Mutating a nanobody against a Nocardioides winged helix regulator

Target, a winged helix family transcriptional regulator from unclassified Nocardioides (possibly a single domain of it): MIEVQEIRLDPDARRTWRGDDEVVLSRKEFDLVHCLMVHAGDIVSRDDLMREVWHTTFWTSSKTIDVHLGWVRRKLGDDSRHPHLITTVRGQGLRFETQDHRVPG

Starting binder, a 118-residue nanobody: QVQLVETGGGLVQPGGSLKLSCAASGSSISFDDVGWYRQAPGKQRELVATMDDDGETFSEDSVKGRFTISRDNAKNTVYLQMNSLKPEDTAVYYCNADFDGDRYYDYWGQGTQVTVSS

Structure prediction before any mutation:
Amino acid sequence: MIEVQEIRLDPDARRTWRGDDEVVLSRKEFDLVHCLMVHAGDIVSRDDLMREVWHTTFWTSSKTIDVHLGWVRRKLGDDSRHPHLITTVRGQGLRFETQDHRVPG
Amino acid sequence: QVQLVETGGGLVQPGGSLKLSCAASGSSISFDDVGWYRQAPGKQRELVATMDDDGETFSEDSVKGRFTISRDNAKNTVYLQMNSLKPEDTAVYYCNADFDGDRYYDYWGQGTQVTVSS
Repeated sequence: MIEVQEIRLDPDARRTWRGDDEVVLSRKEFDLVHCLMVHAGDIVSRDDLMREVWHTTFWTSSKTIDVHLGWVRRKLGDDSRHPHLITTVRGQGLRFETQDHRVPG
Repeated sequence: QVQLVETGGGLVQPGGSLKLSCAASGSSISFDDVGWYRQAPGKQRELVATMDDDGETFSEDSVKGRFTISRDNAKNTVYLQMNSLKPEDTAVYYCNADFDGDRYYDYWGQGTQVTVSS
């Protein structure tokens, strides 16, 4: 069981919760969230995400990741304009935030 | 182990239509995340359309309004309806899918050729 902020994830059962509410993710959406949460606070490169989630060396590496990130943000309640869960670090990759930096404390 | 087989490719005139099918052989397990990709001669593979387990879809801007991804879970088949085809749509089209409850991830088909030419 991995928990970061309001998101709780069970890798063995492949289940995800936002607070008390279970969220149903597709396999790729789950694997994207799982990979980022295992490395919470650290940047995961887009190349690493393609290898870990899509199991391929992707020729146009960002597009499918960005599509799935948009779906993940909607399902997890993460604002795509001002996200508190998953930050796009331009030129480097994605990071699951350990704290909600929009709220002091 | 599941295999994906694409069919429905071929030669078509500009403005024509094709419907691609991607069938999972030897299995009744349900599709999860599915997608269509294409690779034109001399180019990198690119996303065409994808659909998650909730039926949310995305289509690349160059095909939006012309291509529609769909699926029939009872038949374990994913479709790509391609309308108003253009010469720049010429490519090998690949199906990608995940399945609920399967040990293997990220299945890919061998591809089907689509050629749009006068």

The site on the target includes a stretch from Val24 to Asp31, a patch around Trp54, His55 and Trp59, and a helical face running from Lys63 through His68 and Trp71 to Lys75. It is rich in basic and aromatic side chains, and the nanobody meets it with acidic CDRs and some framework residues. Numbering is sequential along each chain and follows no antibody scheme.

All structures and binding effects here are computed, not measured. Each trial is compared with the current lead, initially the starting binder.

Trial 1. D33L/F58N. In CDR1, Asp33 hydrogen bonds to the target's Ser26 and His68 and touches Lys28; in CDR2, Phe58 rests on the target's Lys63 and Val67. The variant is predicted to bind more weakly. It docks differently, with Leu33 on the target's Thr64 and Val67, and Asn58 hydrogen bonding to its Glu29 and Lys75. Exchanging polar and nonpolar character at both sites probably undermines the original fit.

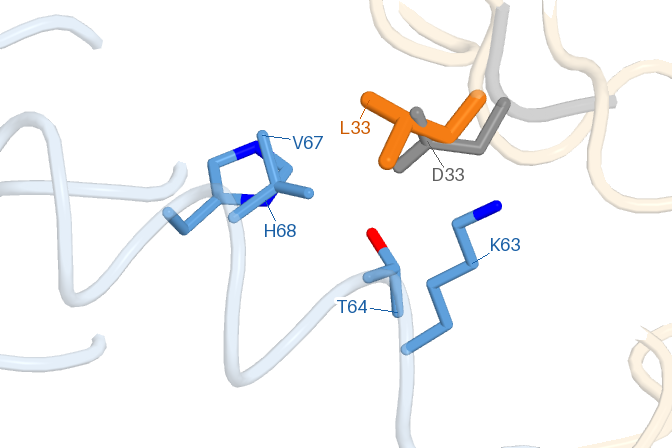
D33L near target Lys63, Thr64, Val67 and His68, with the old binder laid onto the new pose (old side chain gray, new orange, target blue). Dashes in these pictures mark polar contacts in a single prediction; some don't hold up in repeat predictions, and the text doesn't count them.

Trial 2. F58I/N96S. The binder's Phe58 again gives up its ring, while Asn96 in CDR3 is a hydrogen bond partner of the target's Lys28. The modelled interaction gets much weaker, and no reliable docking emerges. Isoleucine may cover the helix poorly, or serine may be too short to reach the lysine.

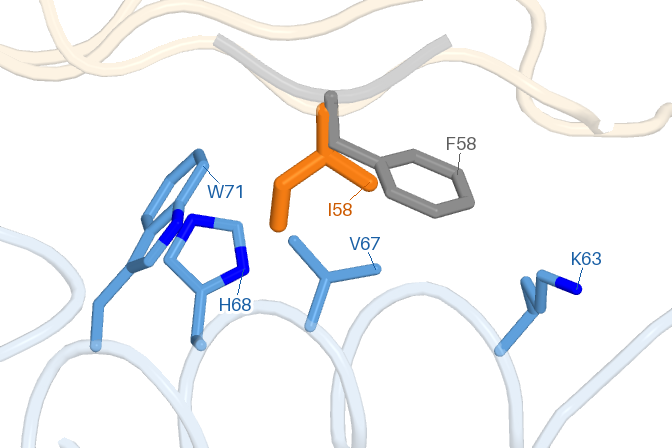
F58I laid onto the earlier design's pose, with target Lys63, Val67, His68 and Trp71.

Trial 3. D33L/D54G. Besides Asp33 and its hydrogen bonds, this replaces CDR2's Asp54, which forms a salt bridge with the target's Lys75. Predicted binding is far weaker, without a trustworthy pose. Neither replacement has a polar side chain, so two anchors are presumably lost together.

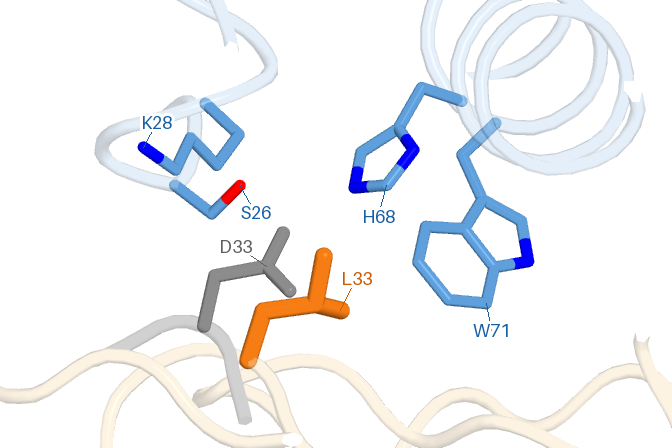
D33L with target Ser26, Lys28, His68 and Trp71.

Trial 4. V34A/F58Y. Val34 in CDR1 has no consistent target contact, and Phe58 lies against the target's Lys63 and Val67. This pair is predicted to bind more tightly and becomes the current lead. Tyr58 keeps both contacts, and Ala34 makes none. The binder's Trp108 gains a hydrogen bond to the backbone of target Trp54, while its Glu60 loses a salt bridge to target Lys63. Tyrosine preserves the ring's fit, but which mutation brings the gain is unclear.

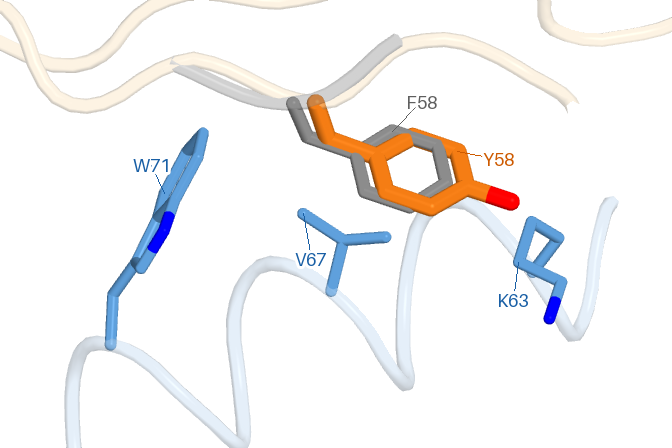
F58Y with target Lys63, Val67 and Trp71.

Trial 5. T50Y/N96L. Thr50 in CDR2 sits against the target's Trp71, and Asn96 bonds to its Lys28. The modelled interaction weakens sharply, and the binder cannot be placed with confidence. Tyrosine may crowd the tryptophan, and leucine cannot accept the lysine's hydrogen bond.

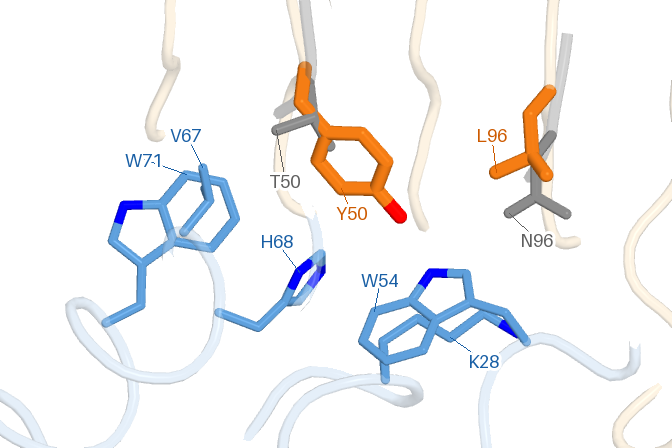
T50Y/N96L with target Lys28, Trp54, Val67, His68 and Trp71.

Trial 6. D33Q/N96D. Both original residues contact the target's Lys28, and Asp33 also bonds to its Ser26 and His68. Weaker binding is predicted. Gln33 only grazes target Lys28 and His68, and Asp96 finds no lasting partner. An acid near a lysine looks attractive, but geometry seems to matter more than charge here.

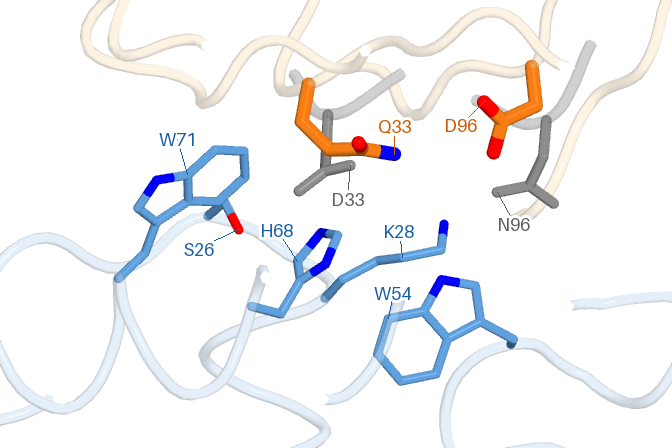
D33Q/N96D with target Ser26, Lys28, Trp54, His68 and Trp71.

Trial 7. D32Q/D52R. Asp32 in CDR1 touches the target's Ser26 and bonds to the backbone of Arg27. Asp52 in CDR2 lies on the target's Trp71 and pairs with Arg74 and Lys75, but is close to the acidic Glu29. The variant is predicted to bind much more weakly. Gln32 loses the backbone bond. Arg52 pairs with target Glu29 but now faces Arg74 and Lys75, so it probably just trades one repulsion for another.

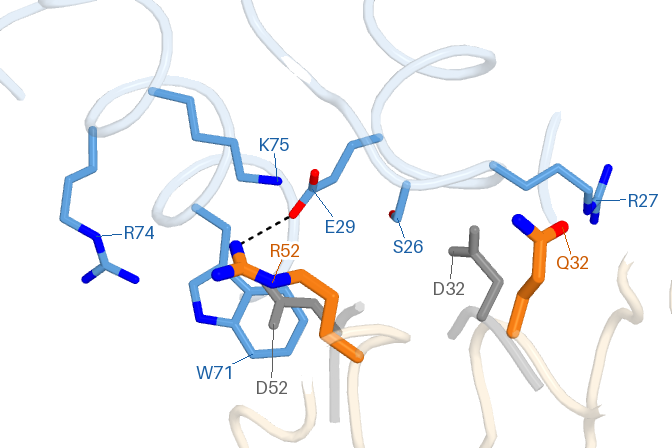
D32Q/D52R with target Ser26, Arg27, Glu29, Trp71, Arg74 and Lys75.

Trial 8. T57H/Y104P. Thr57 in CDR2 brushes the target's Trp71, and Tyr104 in CDR3 has no regular contact. The modelled interaction gets stronger, and both mutations join the current lead. Neither new residue adds a contact, though the binder's Asp53 moves away from target Glu29, Ser26 and Lys75. A change in loop shape is possible, but the contacts do not explain the gain.

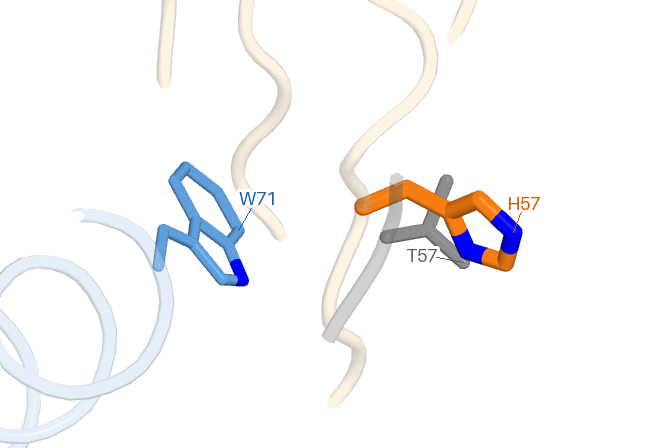
T57H with target Trp71.

Trial 9. D54L/E56D. Asp54 pairs with the target's Lys75, while Glu56, also in CDR2, lies on its Trp71 and pairs with Arg74. Binding is predicted to be far weaker. The pose shifts: Leu54 moves onto target residues Val24 to Ser26, and Asp56 takes over Lys75, close to Glu29. The binder's Asp32 and Asp33 both lose hydrogen bonds, suggesting that the CDR2 acids help position the whole nanobody.

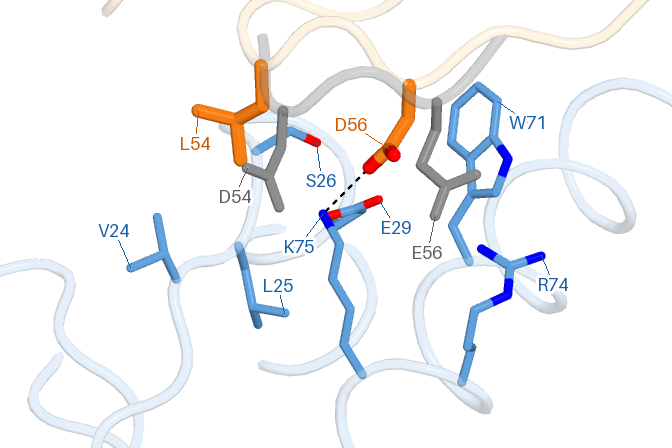
D54L/E56D with target Val24, Leu25, Ser26, Glu29, Trp71, Arg74 and Lys75.

Trial 10. D52H/E56P. Both acids touch the target's Trp71, with Asp52 bridging to its Lys75 and Glu56 to its Arg74. Predicted binding falls steeply, leaving no dependable pose. Both salt bridges are given up, and proline may also distort CDR2.

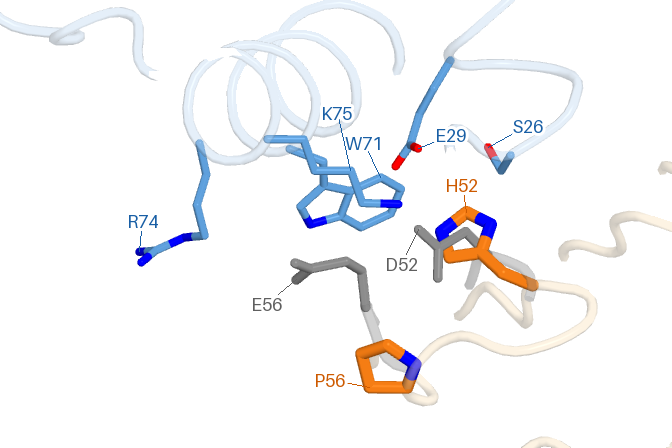
D52H/E56P with target Ser26, Glu29, Trp71, Arg74 and Lys75.

Trial 11. D54N/N96K. Asp54 holds the target's Lys75, and Asn96 its Lys28. The modelled interaction is much weaker. Asn54 bonds instead to the backbone of target Val24, and Lys96 merely skims target Trp54. Likely costs are the missing salt bridge and a positive charge placed where the target already has a lysine.

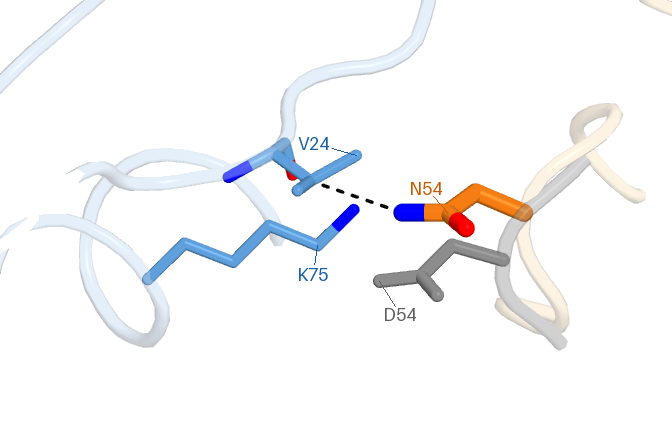
D54N with target Val24 and Lys75.

Trial 12. D53M/Y58D. Asp53 in CDR2 now has only a faint contact with the target's Ser26, while Tyr58 covers its Lys63 and Val67. This variant is predicted to bind more weakly. Met53 spreads over target Val24 to Ser26, but Asp58 retains only Val67, and the binder's Leu47 leaves target Thr64. The new methionine contacts may not make up for losing the ring.

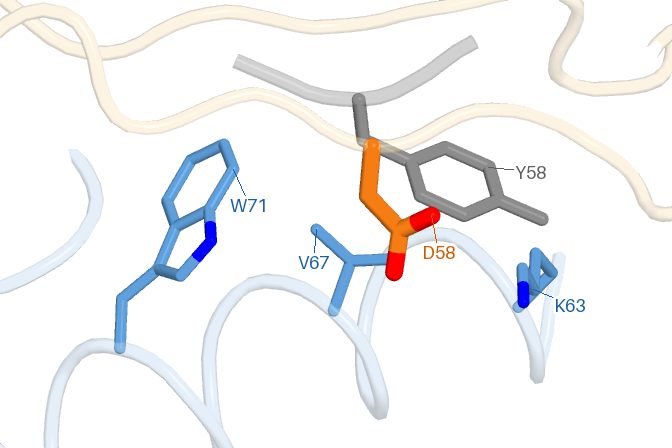
Y58D with target Lys63, Val67 and Trp71.

Trial 13. Y58W/A97I. Tyr58 rests on the target's Lys63 and Val67, and Ala97 in CDR3 just reaches its Lys28. The prediction is for much weaker binding. Trp58 keeps the same partners and Ile97 has none, but hydrogen bonds from the binder's Asp33 to target Ser26 and its Tyr37 to target Thr64 disappear. Extra bulk at either position may push the surfaces out of register.

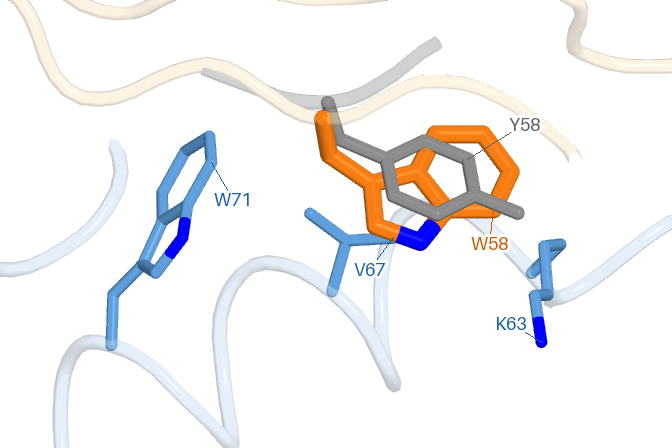
Y58W with target Lys63, Val67 and Trp71.

Trial 14. E56R/D98K. Glu56 pairs with the target's Arg74. Asp98 in CDR3 touches the target's Arg27 and pairs with Lys28, though Asp31 is nearby. The modelled interaction gets far weaker, and no convincing complex forms. Both reversals would set positive charges against basic target residues, the likely cause.

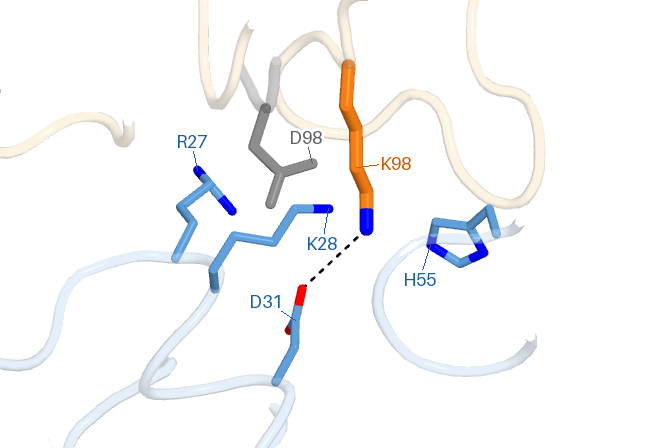
D98K with target Arg27, Lys28, Asp31 and His55.

Trial 15. D33E/G101T. Asp33 bonds to the target's Ser26 and His68, and Gly101 in CDR3 lightly touches its Arg27. The pair is predicted to bind much more weakly. Glu33 keeps the bond to target His68 and reaches Trp71 but loses Ser26, while Thr101 makes no steady contact. The acid may be too long, or the loop may need its glycine.

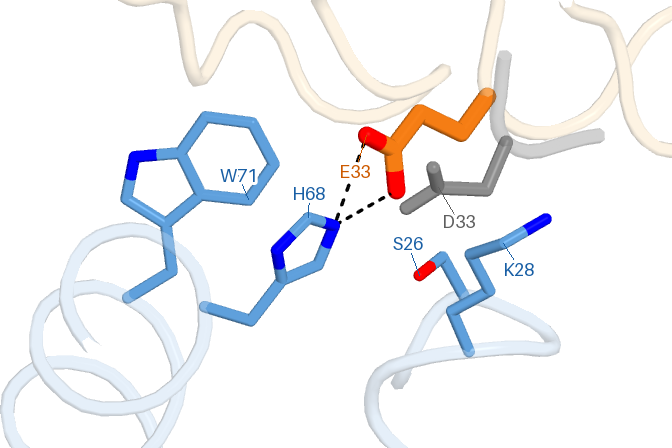
D33E with target Ser26, Lys28, His68 and Trp71.

Trial 16. D52N/D53N. Asp52 pairs with the target's Lys75 and touches Trp71 but presses against Glu29; Asp53 hardly reaches the target's Ser26. Tighter binding is predicted, making this the current lead. Asn52 stays on target Trp71 and hydrogen bonds to Glu29, while Asn53 bonds to the target's Lys75 and Ser26 backbone. Amides can donate as well as accept hydrogen bonds, so they probably turn repulsion into attraction without adding bulk. The binder's Asp54 still supplies a salt bridge to target Lys75.

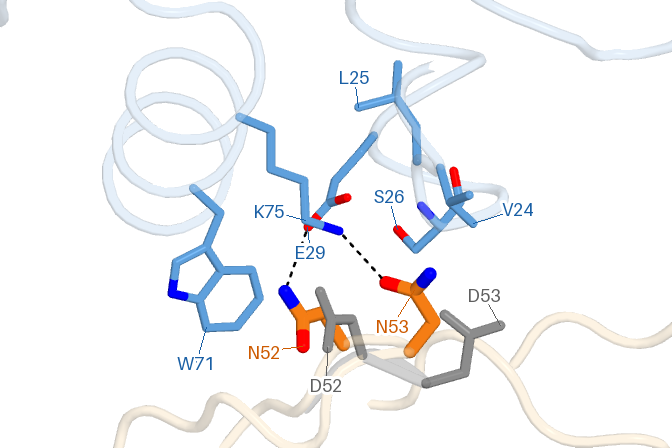
D52N/D53N with target Val24, Leu25, Ser26, Glu29, Trp71 and Lys75.

Trial 17. D98Y/F99Q. Asp98 pairs with the target's Lys28, and the backbone of neighboring Phe99 bonds to its Arg27. The modelled interaction becomes far weaker. Tyr98 only leans on target Arg27, Gln99 loses contact, and the binder's Asp32 and Asp33 each lose a hydrogen bond. This part of CDR3 may help hold CDR1 in place on the target.

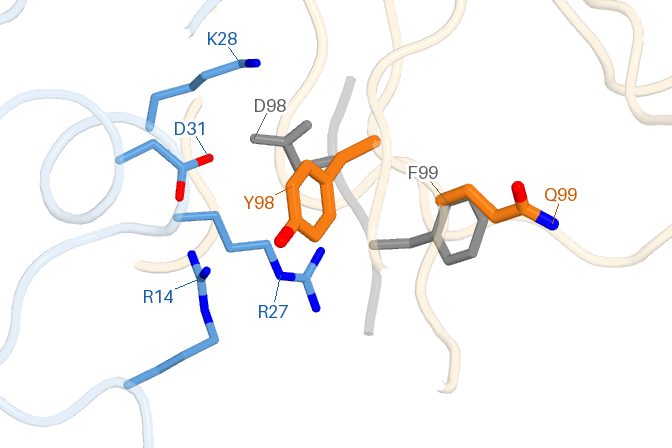
D98Y/F99Q with target Arg14, Arg27, Lys28 and Asp31.

Trial 18. D33P/Y107F. Asp33 links the target's Ser26 and His68, while Tyr107 in CDR3 lies against its His55. Predicted binding drops a long way. Pro33 only touches target Lys28, Phe107 has no persistent contact, and the binder's Asp32 lets go of the target's Arg27 backbone. Proline cannot make the aspartate's hydrogen bonds, though the missing tyrosine hydroxyl could matter too.

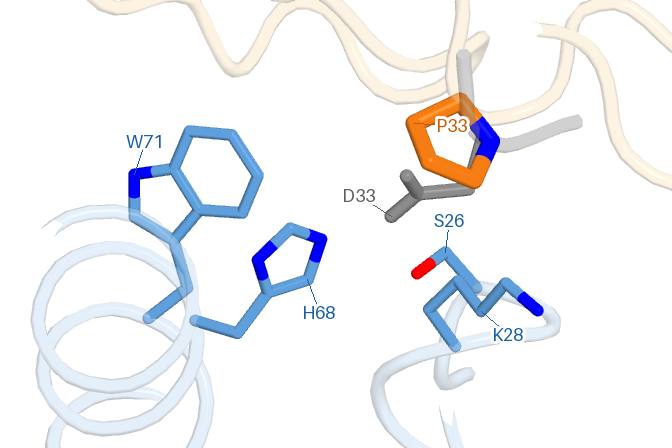
D33P with target Ser26, Lys28, His68 and Trp71.

Trial 19. N53G/P104L. Asn53 bonds to the target's Lys75 and Ser26 backbone, whereas Pro104 has no stable contact. The variant is predicted to bind more weakly. Gly53 loses both bonds, Leu104 adds no contact, and the binder's Asp54 ends up near target Glu29. The lost bonds are the simplest explanation, although proline may also help shape CDR3.

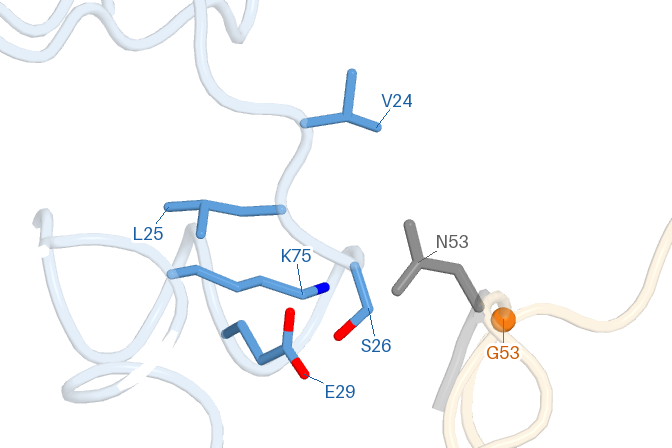
N53G with target Val24, Leu25, Ser26, Glu29 and Lys75.

The best design overall comes from trial 16 and carries V34A/D52N/D53N/T57H/F58Y/Y104P. It is predicted to bind much more tightly than the starting binder, with a confidently modelled interface.

Final sequence: QVQLVETGGGLVQPGGSLKLSCAASGSSISFDDAGWYRQAPGKQRELVATMNNDGEHYSEDSVKGRFTISRDNAKNTVYLQMNSLKPEDTAVYYCNADFDGDRPYDYWGQGTQVTVSS

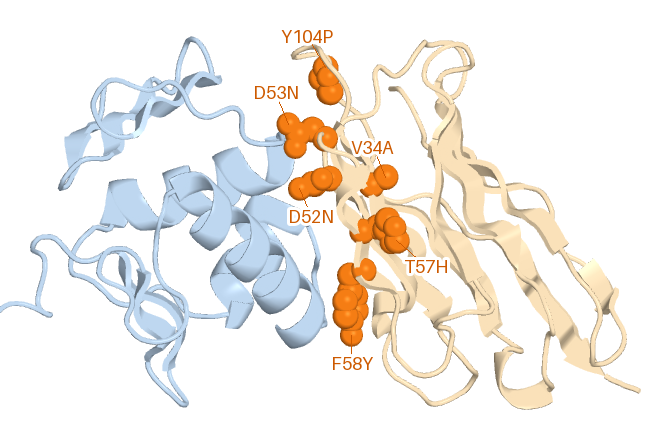
The final complex, with the target pale blue, the binder pale orange and side chains that differ from the start as orange spheres.

So what does this target want? Mutations always come in pairs here, so preferences at single positions are inferences. The predictions favor keeping binder acids that have specific partners: Asp32 at the target's Arg27 backbone, Asp33 between its Ser26 and His68, Asp54 at its Lys75, Glu56 at its Arg74 and Asp98 at its Lys28. Beside the target's mixed charges at Glu29 and Lys75, they favor small neutral amides, the binder's Asn52 and Asn53. Asn96 likewise suits the target's Lys28.

Against the target's Lys63 and Val67, the favored side chain is a single aromatic ring, as in the binder's Tyr58, with compact Thr50 beside target Trp71. The binder's framework residues Tyr37, Arg45, Leu47 and Trp108 complete the interface around target Trp59 and Thr64. Ala34, His57 and Pro104 come with predicted gains but have no clear role in contact.

The predictions argue against new positive charges facing the target's lysines and arginines, extra bulk at binder positions 50, 58 or 97, and replacing Asp33 or Asn96, even with close chemical relatives.